# Shaping a minibinder against a bacterial DUF1858 protein

The target is a bacterial DUF1858 domain-containing protein, possibly just one domain of it: MINKDIYIEDFVNEYPFSVKYLMEKGIKCIMCGEPIWGTLEEAAKEKSFDDEKINEFVKELNEIANN

The starting design is a helical minibinder of 94 residues: SMEERKRAINQAASSIAISLVRWAERAIKKAGGDPEAKQRIVANARDGMRDGLNVLRDVARELGVDPKDVLSDARINRIVDSGTDYLEKKAAAQ

The site centers on a target loop running from Gly33 to Gly38, which includes Pro35 and Trp37. Around it lie Tyr7, Ile8, Ile30, Met31 and the acidic Glu9, Asp10 and Glu42. The binder meets this surface with its first and third helices.

All structures and binding outcomes here are computational estimates, and none has been measured. Each candidate adds mutations to the baseline, the best binder so far, and is compared with it.

## 1. Ser82 to Trp

With Ser82 changed to Trp, the binder is predicted to underperform the baseline. The serine hydrogen-bonds to the target's Trp37, while the candidate has no reliable bound structure. A bulky indole probably cannot replace a small hydroxyl so close to the target's ring.

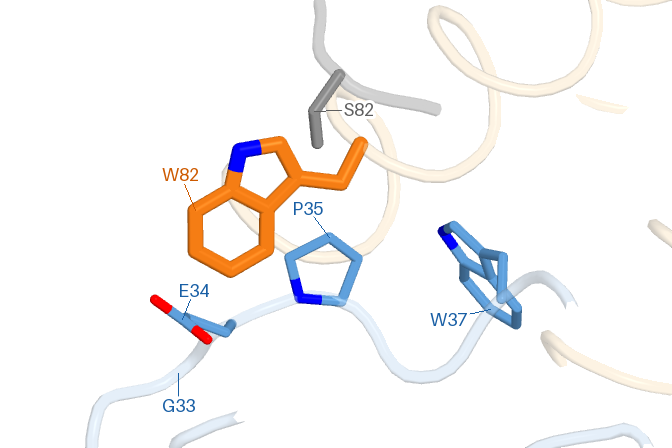
Ser82 to Trp near Pro35 and Trp37, with the old side chain gray, the new one orange and target residues blue. Only one of the repeated predictions is pictured each time, with dashes for its possible hydrogen bonds; a bond that most other predictions lack is treated as absent in the text.

## 2. Ala17 to Leu and Ile18 to Met

Once Ala17 becomes Leu and Ile18 becomes Met, the predicted interaction weakens. In the baseline, both first-helix residues touch the target's Trp37, and Ile18 also reaches Glu9 and Pro35. The candidate cannot be placed with confidence. Leucine may crowd Trp37, but the two effects are not separated.

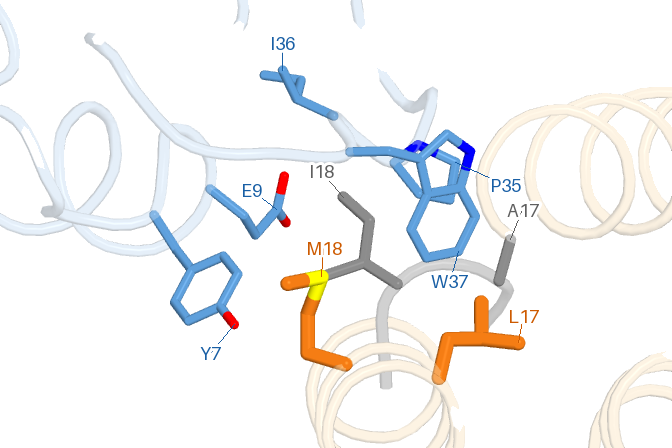
Ala17 to Leu and Ile18 to Met beside the target's Glu9, Pro35 and Trp37.

## 3. Ser19 to Lys and Lys90 to Arg

Changing Ser19 to Lys and Lys90 to Arg probably leaves the binder holding the target less tightly. Ser19 only grazes the target's Glu9, and Lys90 forms a salt bridge with Glu42. Positive charges seem suited to both spots, yet no dependable complex emerges, and the contacts do not explain why.

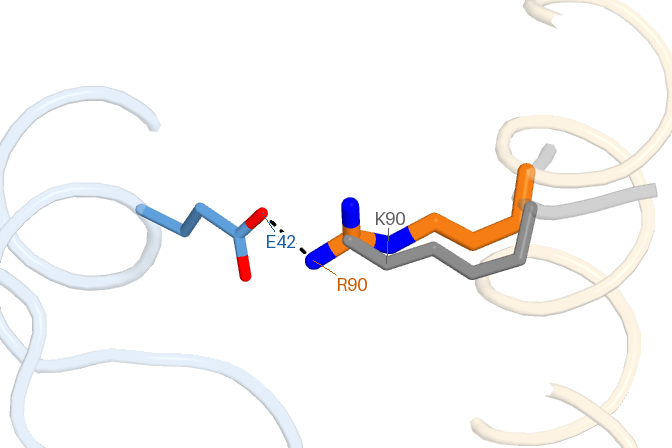
Lys90 to Arg beside the target's Glu42.

## 4. Ser14 to Ala and Ile18 to Met

With Ser14 changed to Ala and Ile18 to Met, the binder is predicted to outbind the baseline by a wide margin. Where serine brushed the target loop, Ala14 rests against Gly33 and Pro35. Met18 keeps isoleucine's partners and extends to the target's Ile8 and Ile30. Elsewhere, binder Asn10, Gln11 and Ser19 gain contacts, while Arg78 loses its salt bridge to the target's Glu34.

A small nonpolar residue against the loop and a flexible one reaching across the hydrophobic patch plausibly improve the fit, though neither can take sole credit. Both mutations enter the baseline.

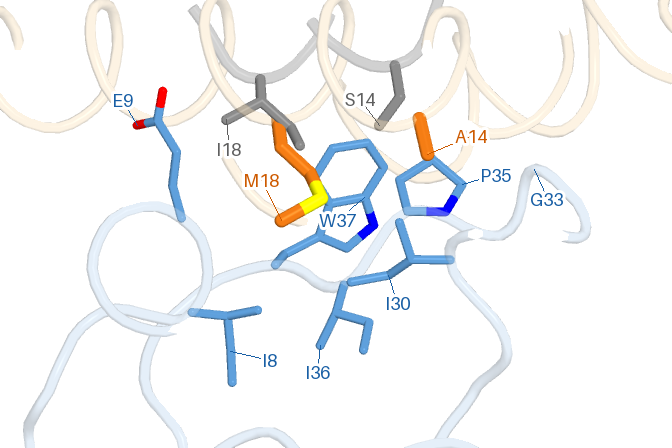
Ser14 to Ala and Ile18 to Met among the target's Ile8, Ile30, Gly33, Pro35 and Trp37.

## 5. Ser15 to Leu

Once Ser15 becomes Leu, the modelled interaction strengthens. Serine had no consistent partner, whereas leucine lies against the target's Ile30. Covering that nonpolar side chain seems to outweigh the loss of binder Asn10's contact with Gly33 and Ser19's hydrogen bond to Glu9. Leu15 is carried forward.

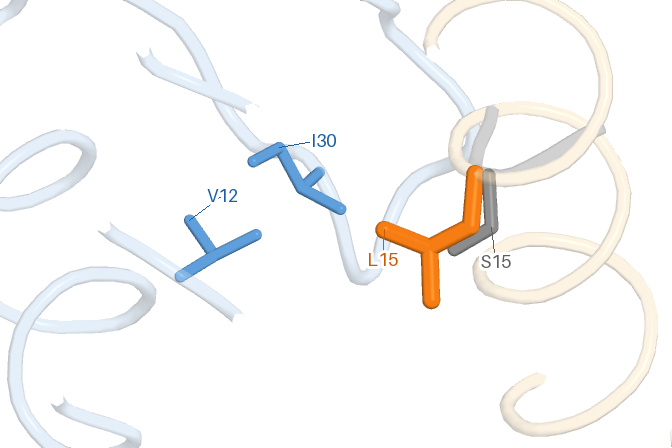
Ser15 to Leu near the target's Val12 and Ile30.

## 6. Ala14 to Leu and Ile79 to Leu

Changing Ala14 to Leu and Ile79 to Leu probably leaves the binder gripping far less tightly. Both original residues touch the target's Pro35, and Ala14 also meets Ile30 and Gly33. The candidate has no convincing bound position. Leucine may be too large at 14, although reshaping residue 79 could also matter.

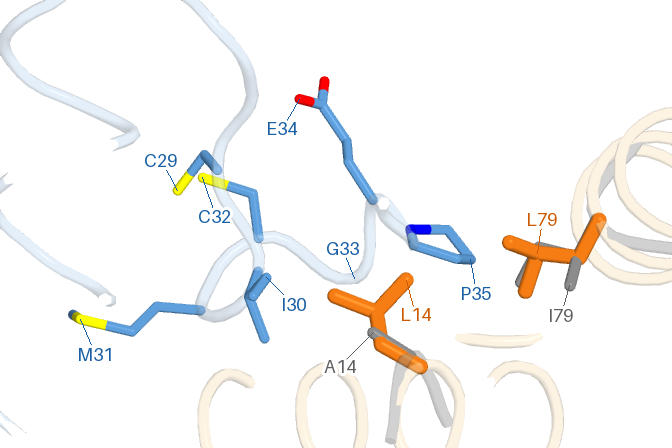
Ala14 to Leu and Ile79 to Leu, overlaid on the baseline pose, around the target's Ile30, Gly33 and Pro35.

## 7. Lys29 to Gly and Ser82 to Leu

With Lys29 changed to Gly and Ser82 to Leu, the binder is expected to fall far below the baseline. The mutations remove side chains that hydrogen-bond to the target's Tyr7 and Trp37, respectively, and the complex becomes uncertain. The result echoes the earlier enlargement of Ser82, but glycine may also destabilize the first helix.

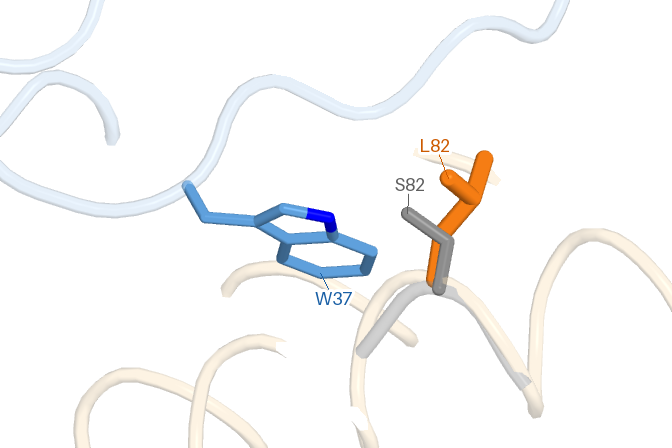
Ser82 to Leu, overlaid on the baseline pose, beside the target's Trp37.

## 8. Leu15 to Lys and Met18 to Tyr

Once Leu15 becomes Lys and Met18 becomes Tyr, the predicted interaction weakens sharply. Lys15 gives up the contact with the target's Ile30. Tyr18 gains a hydrogen bond to the backbone of Ile36 but loses Ile8 and Pro35, and binder Ala14 parts from Gly33 and Pro35. New polar contacts, including a salt bridge from binder Arg22 to Glu9, apparently cannot repay the lost packing.

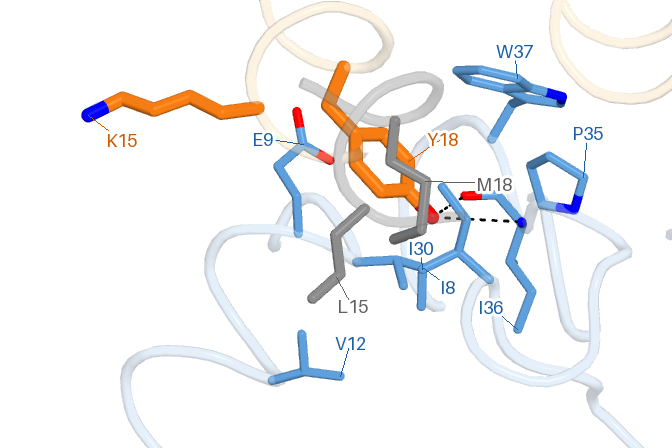
Leu15 to Lys and Met18 to Tyr near the target's Ile8, Ile30, Pro35 and Ile36.

## 9. Tyr86 to Met

Changing Tyr86 to Met probably loosens the binder's hold. This third-helix residue keeps its contact with the target's Trp37 but loses Gly38. The first helix also rearranges its contacts, with Ala14 and Leu15 leaving the target's Ile30 and Gln11 moving onto it. These shifts do not establish a cause.

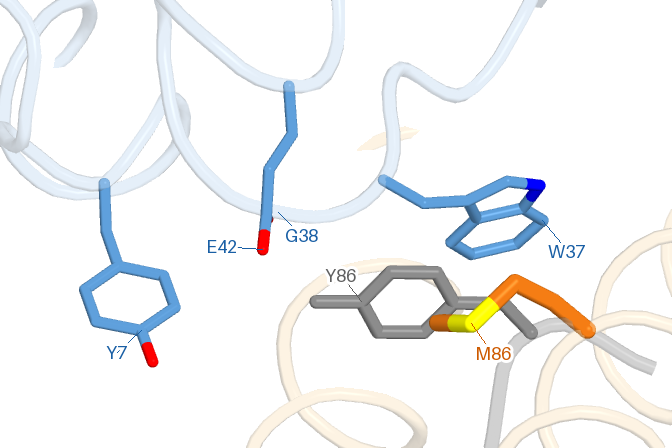
Tyr86 to Met beside the target's Trp37 and Gly38.

## 10. Ala14 to Phe and Arg22 to His

With Ala14 changed to Phe and Arg22 to His, the binder is predicted to trail the baseline badly. Ala14 sat close against the target loop, while Arg22 touched Tyr7 and Glu9 and paired with Asp10. No trustworthy complex is found. A phenyl ring plausibly overfills position 14, though histidine's share is unknown.

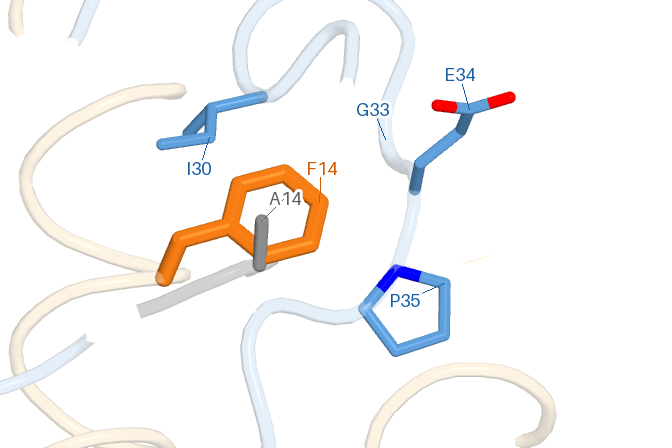
Ala14 to Phe beside the target's Ile30, Gly33 and Pro35.

## 11. Arg7 to Leu

Once Arg7 becomes Leu, the predicted interaction is essentially unaltered. Either residue only skims the target's Met31, so a hydrophobic side chain here seems to have little to cover. The baseline keeps Arg7.

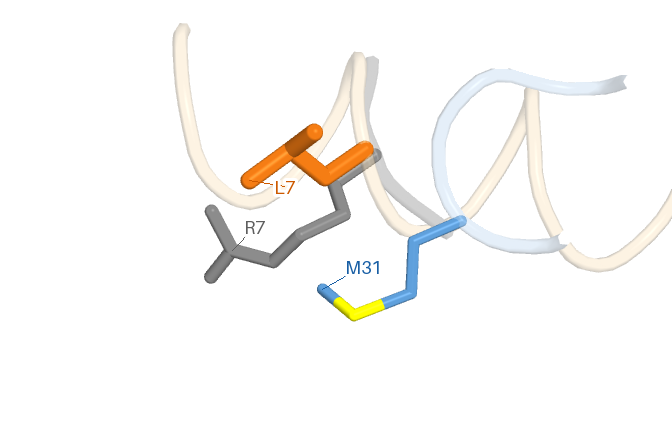
Arg7 to Leu near the target's Met31.

## 12. Gln11 to Tyr

Changing Gln11 to Tyr probably leaves the binder holding about as tightly. Tyrosine retains the contact with the target's Met31 and adds Ile30, but binder Ala14 and Leu15 lose Ile30. This looks like an exchange of one covering for another, and Gln11 stays.

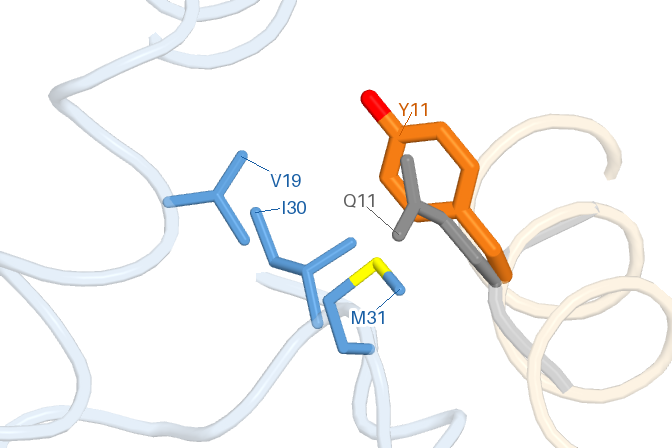
Gln11 to Tyr near the target's Val19, Ile30 and Met31.

## 13. Tyr86 to Glu

With Tyr86 changed to Glu, the binder is predicted to roughly match the baseline. Glutamate still touches the target's Trp37 but not Gly38, and binder Glu25 loses Tyr7. Methionine also lost Gly38, so that contact cannot explain their different outcomes. An aromatic ring seems optional here, though Tyr86 remains.

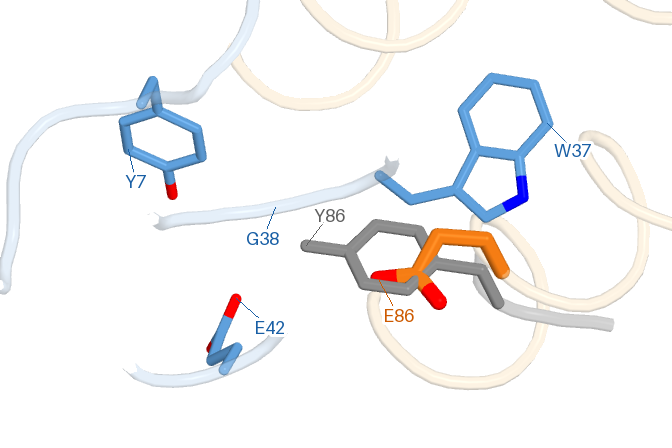
Tyr86 to Glu near the target's Trp37, Gly38 and Glu42.

## 14. Arg22 to Leu and Lys90 to His

Once Arg22 becomes Leu and Lys90 becomes His, the modelled interaction weakens greatly. The original residues form salt bridges with the target's Asp10 and Glu42, respectively, and the candidate cannot be positioned reliably. Losing both bridges together may be costly, but the altered shapes could matter as much.

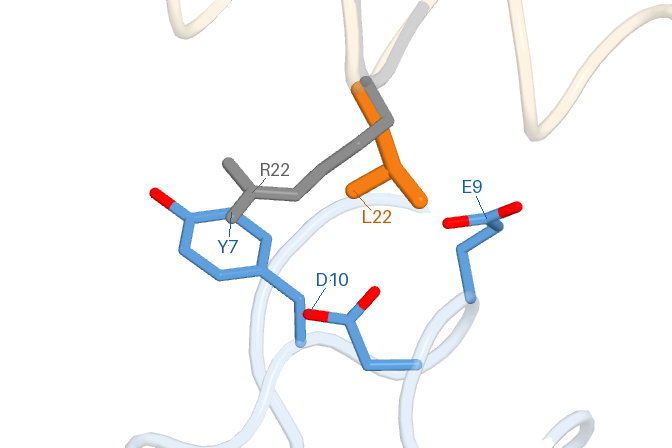
Arg22 to Leu, overlaid on the baseline pose, near the target's Tyr7, Glu9 and Asp10.

## 15. Asn10 to Asp and Ala14 to Arg

Changing Asn10 to Asp and Ala14 to Arg probably leaves the binder attached much less tightly. Charges replace neutral residues that lay against the target's Cys32 and its Ile30, Gly33 and Pro35, and the bound arrangement is unresolved. Crowding at 14 is again plausible, although the aspartate may contribute.

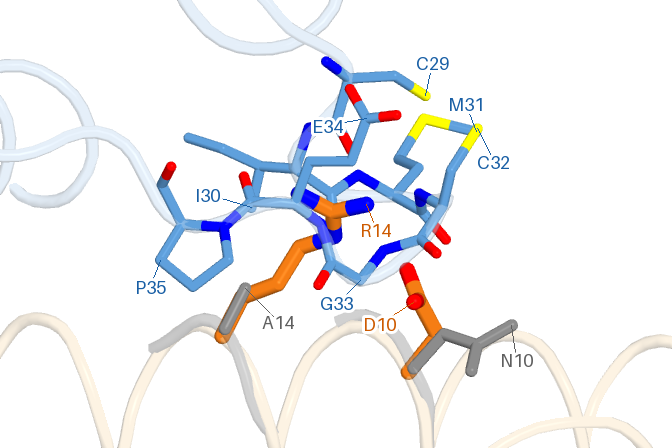
Asn10 to Asp and Ala14 to Arg, overlaid on the baseline pose, along the target's Cys29 to Pro35.

## 16. Arg75 to Ala

With Arg75 changed to Ala, the binder is expected to perform much like the baseline. Its hydrogen bond to the backbone of the target's Cys32 disappears, while binder Asn10 and Gln11 pick up Gly33 and Ile30. The bond appears dispensable or easily offset. The mutation is not retained.

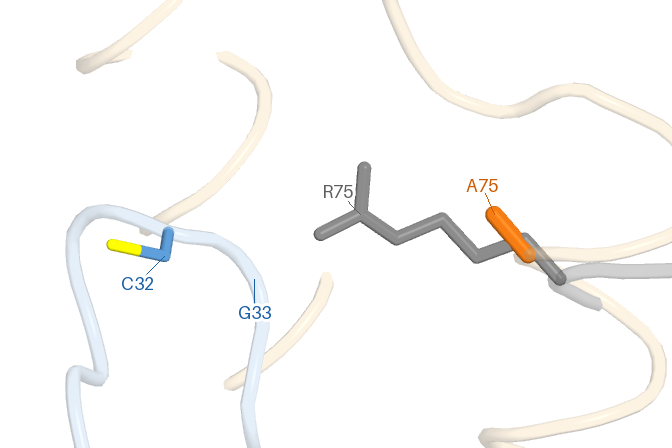
Arg75 to Ala beside the target's Cys32 and Gly33.

## 17. Arg22 to Met

Once Arg22 becomes Met, the computed interaction persists at about the same strength. Methionine cannot form the salt bridge, yet it lies along the target's Tyr7, Glu9 and Asp10. A long, flexible side chain therefore seems sufficient, even uncharged. Arg22 stays in the baseline.

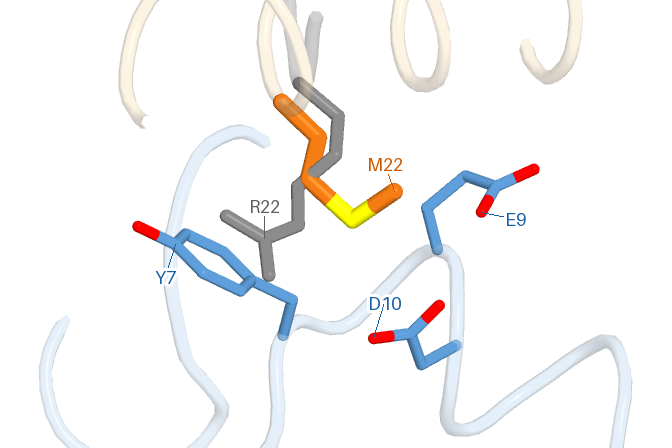
Arg22 to Met against the target's Tyr7, Glu9 and Asp10.

## 18. Ala14 to Val and Lys29 to Arg

Changing Ala14 to Val and Lys29 to Arg probably leaves binding far weaker. Arg29 preserves the hydrogen bond to the target's Tyr7, and Val14 adds Glu34 to alanine's partners. However, binder Leu15 and Met18 both lose Ile30, and Gln11 loses Met31. Valine may wedge the helix away from this patch, although it is not tested alone.

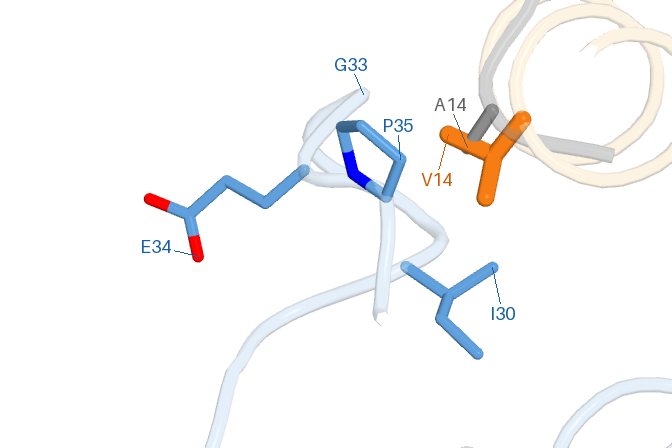
Ala14 to Val against the target's Ile30, Gly33, Glu34 and Pro35.

## 19. Trp23 to Glu and Val42 to Ile

With Trp23 changed to Glu and Val42 to Ile, the binder is predicted to outbind the baseline. Neither position, on the first and second helices respectively, touches the target consistently before or after. The contacts offer no explanation, though an effect on the binder's own fold is possible. Both mutations are kept.

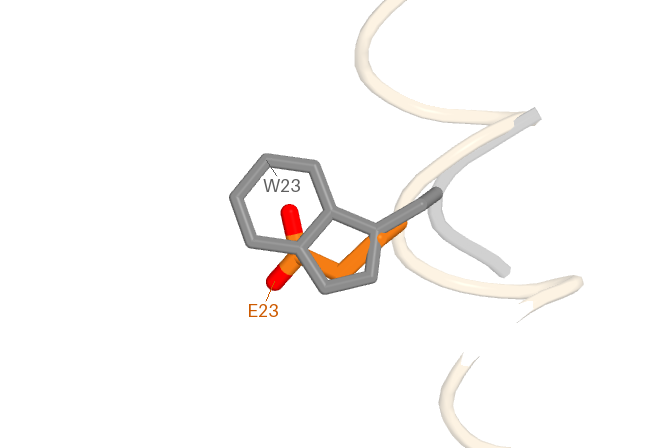
Trp23 to Glu, with no target residue near enough to draw.

## What the target wants

Candidate 19 is the best design, with a confidently modelled interface and far stronger predicted binding than the start. It carries Ala14, Leu15, Met18, Glu23 and Ile42: SMEERKRAINQAAALIAMSLVREAERAIKKAGGDPEAKQRIIANARDGMRDGLNVLRDVARELGVDPKDVLSDARINRIVDSGTDYLEKKAAAQ

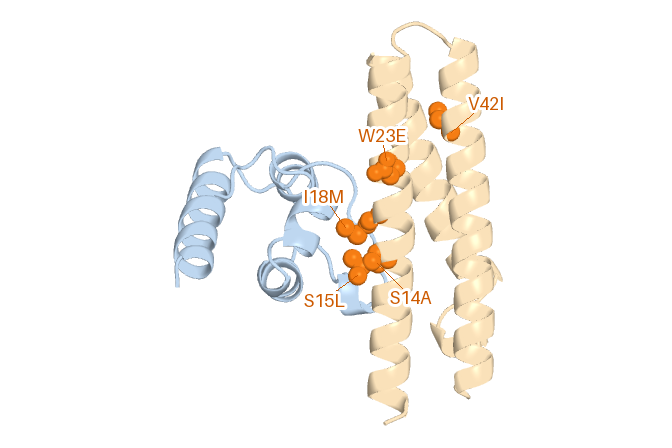
The final complex, with the target pale blue, the binder pale orange and the mutated side chains as orange spheres.

The predictions favor close nonpolar packing over the target's Ile30, Pro35 and Trp37. On the binder's first helix, that means a small Ala14 against the loop, a hydrophobic Leu15 on Ile30 and a flexible Met18 reaching from Ile8 to Trp37, supported by Ala17 and Val21. On the third helix, Ile79 covers Pro35 and a small, polar Ser82 hydrogen-bonds to Trp37.

The rim is more forgiving. Binder positions 7, 11 and 75 each tolerate the replacement tried, position 22 accepts a long arginine or methionine, and position 86 accepts glutamate but fares worse with methionine. Lys90 pairs with the target's Glu42, though its value is never tested alone.

The predictions argue against bulk at binder position 82 and, on evidence from paired mutations only, against enlarging Ala14 or Ala17. They also disfavor trading the nonpolar packing of Leu15 and Met18 for polar contacts.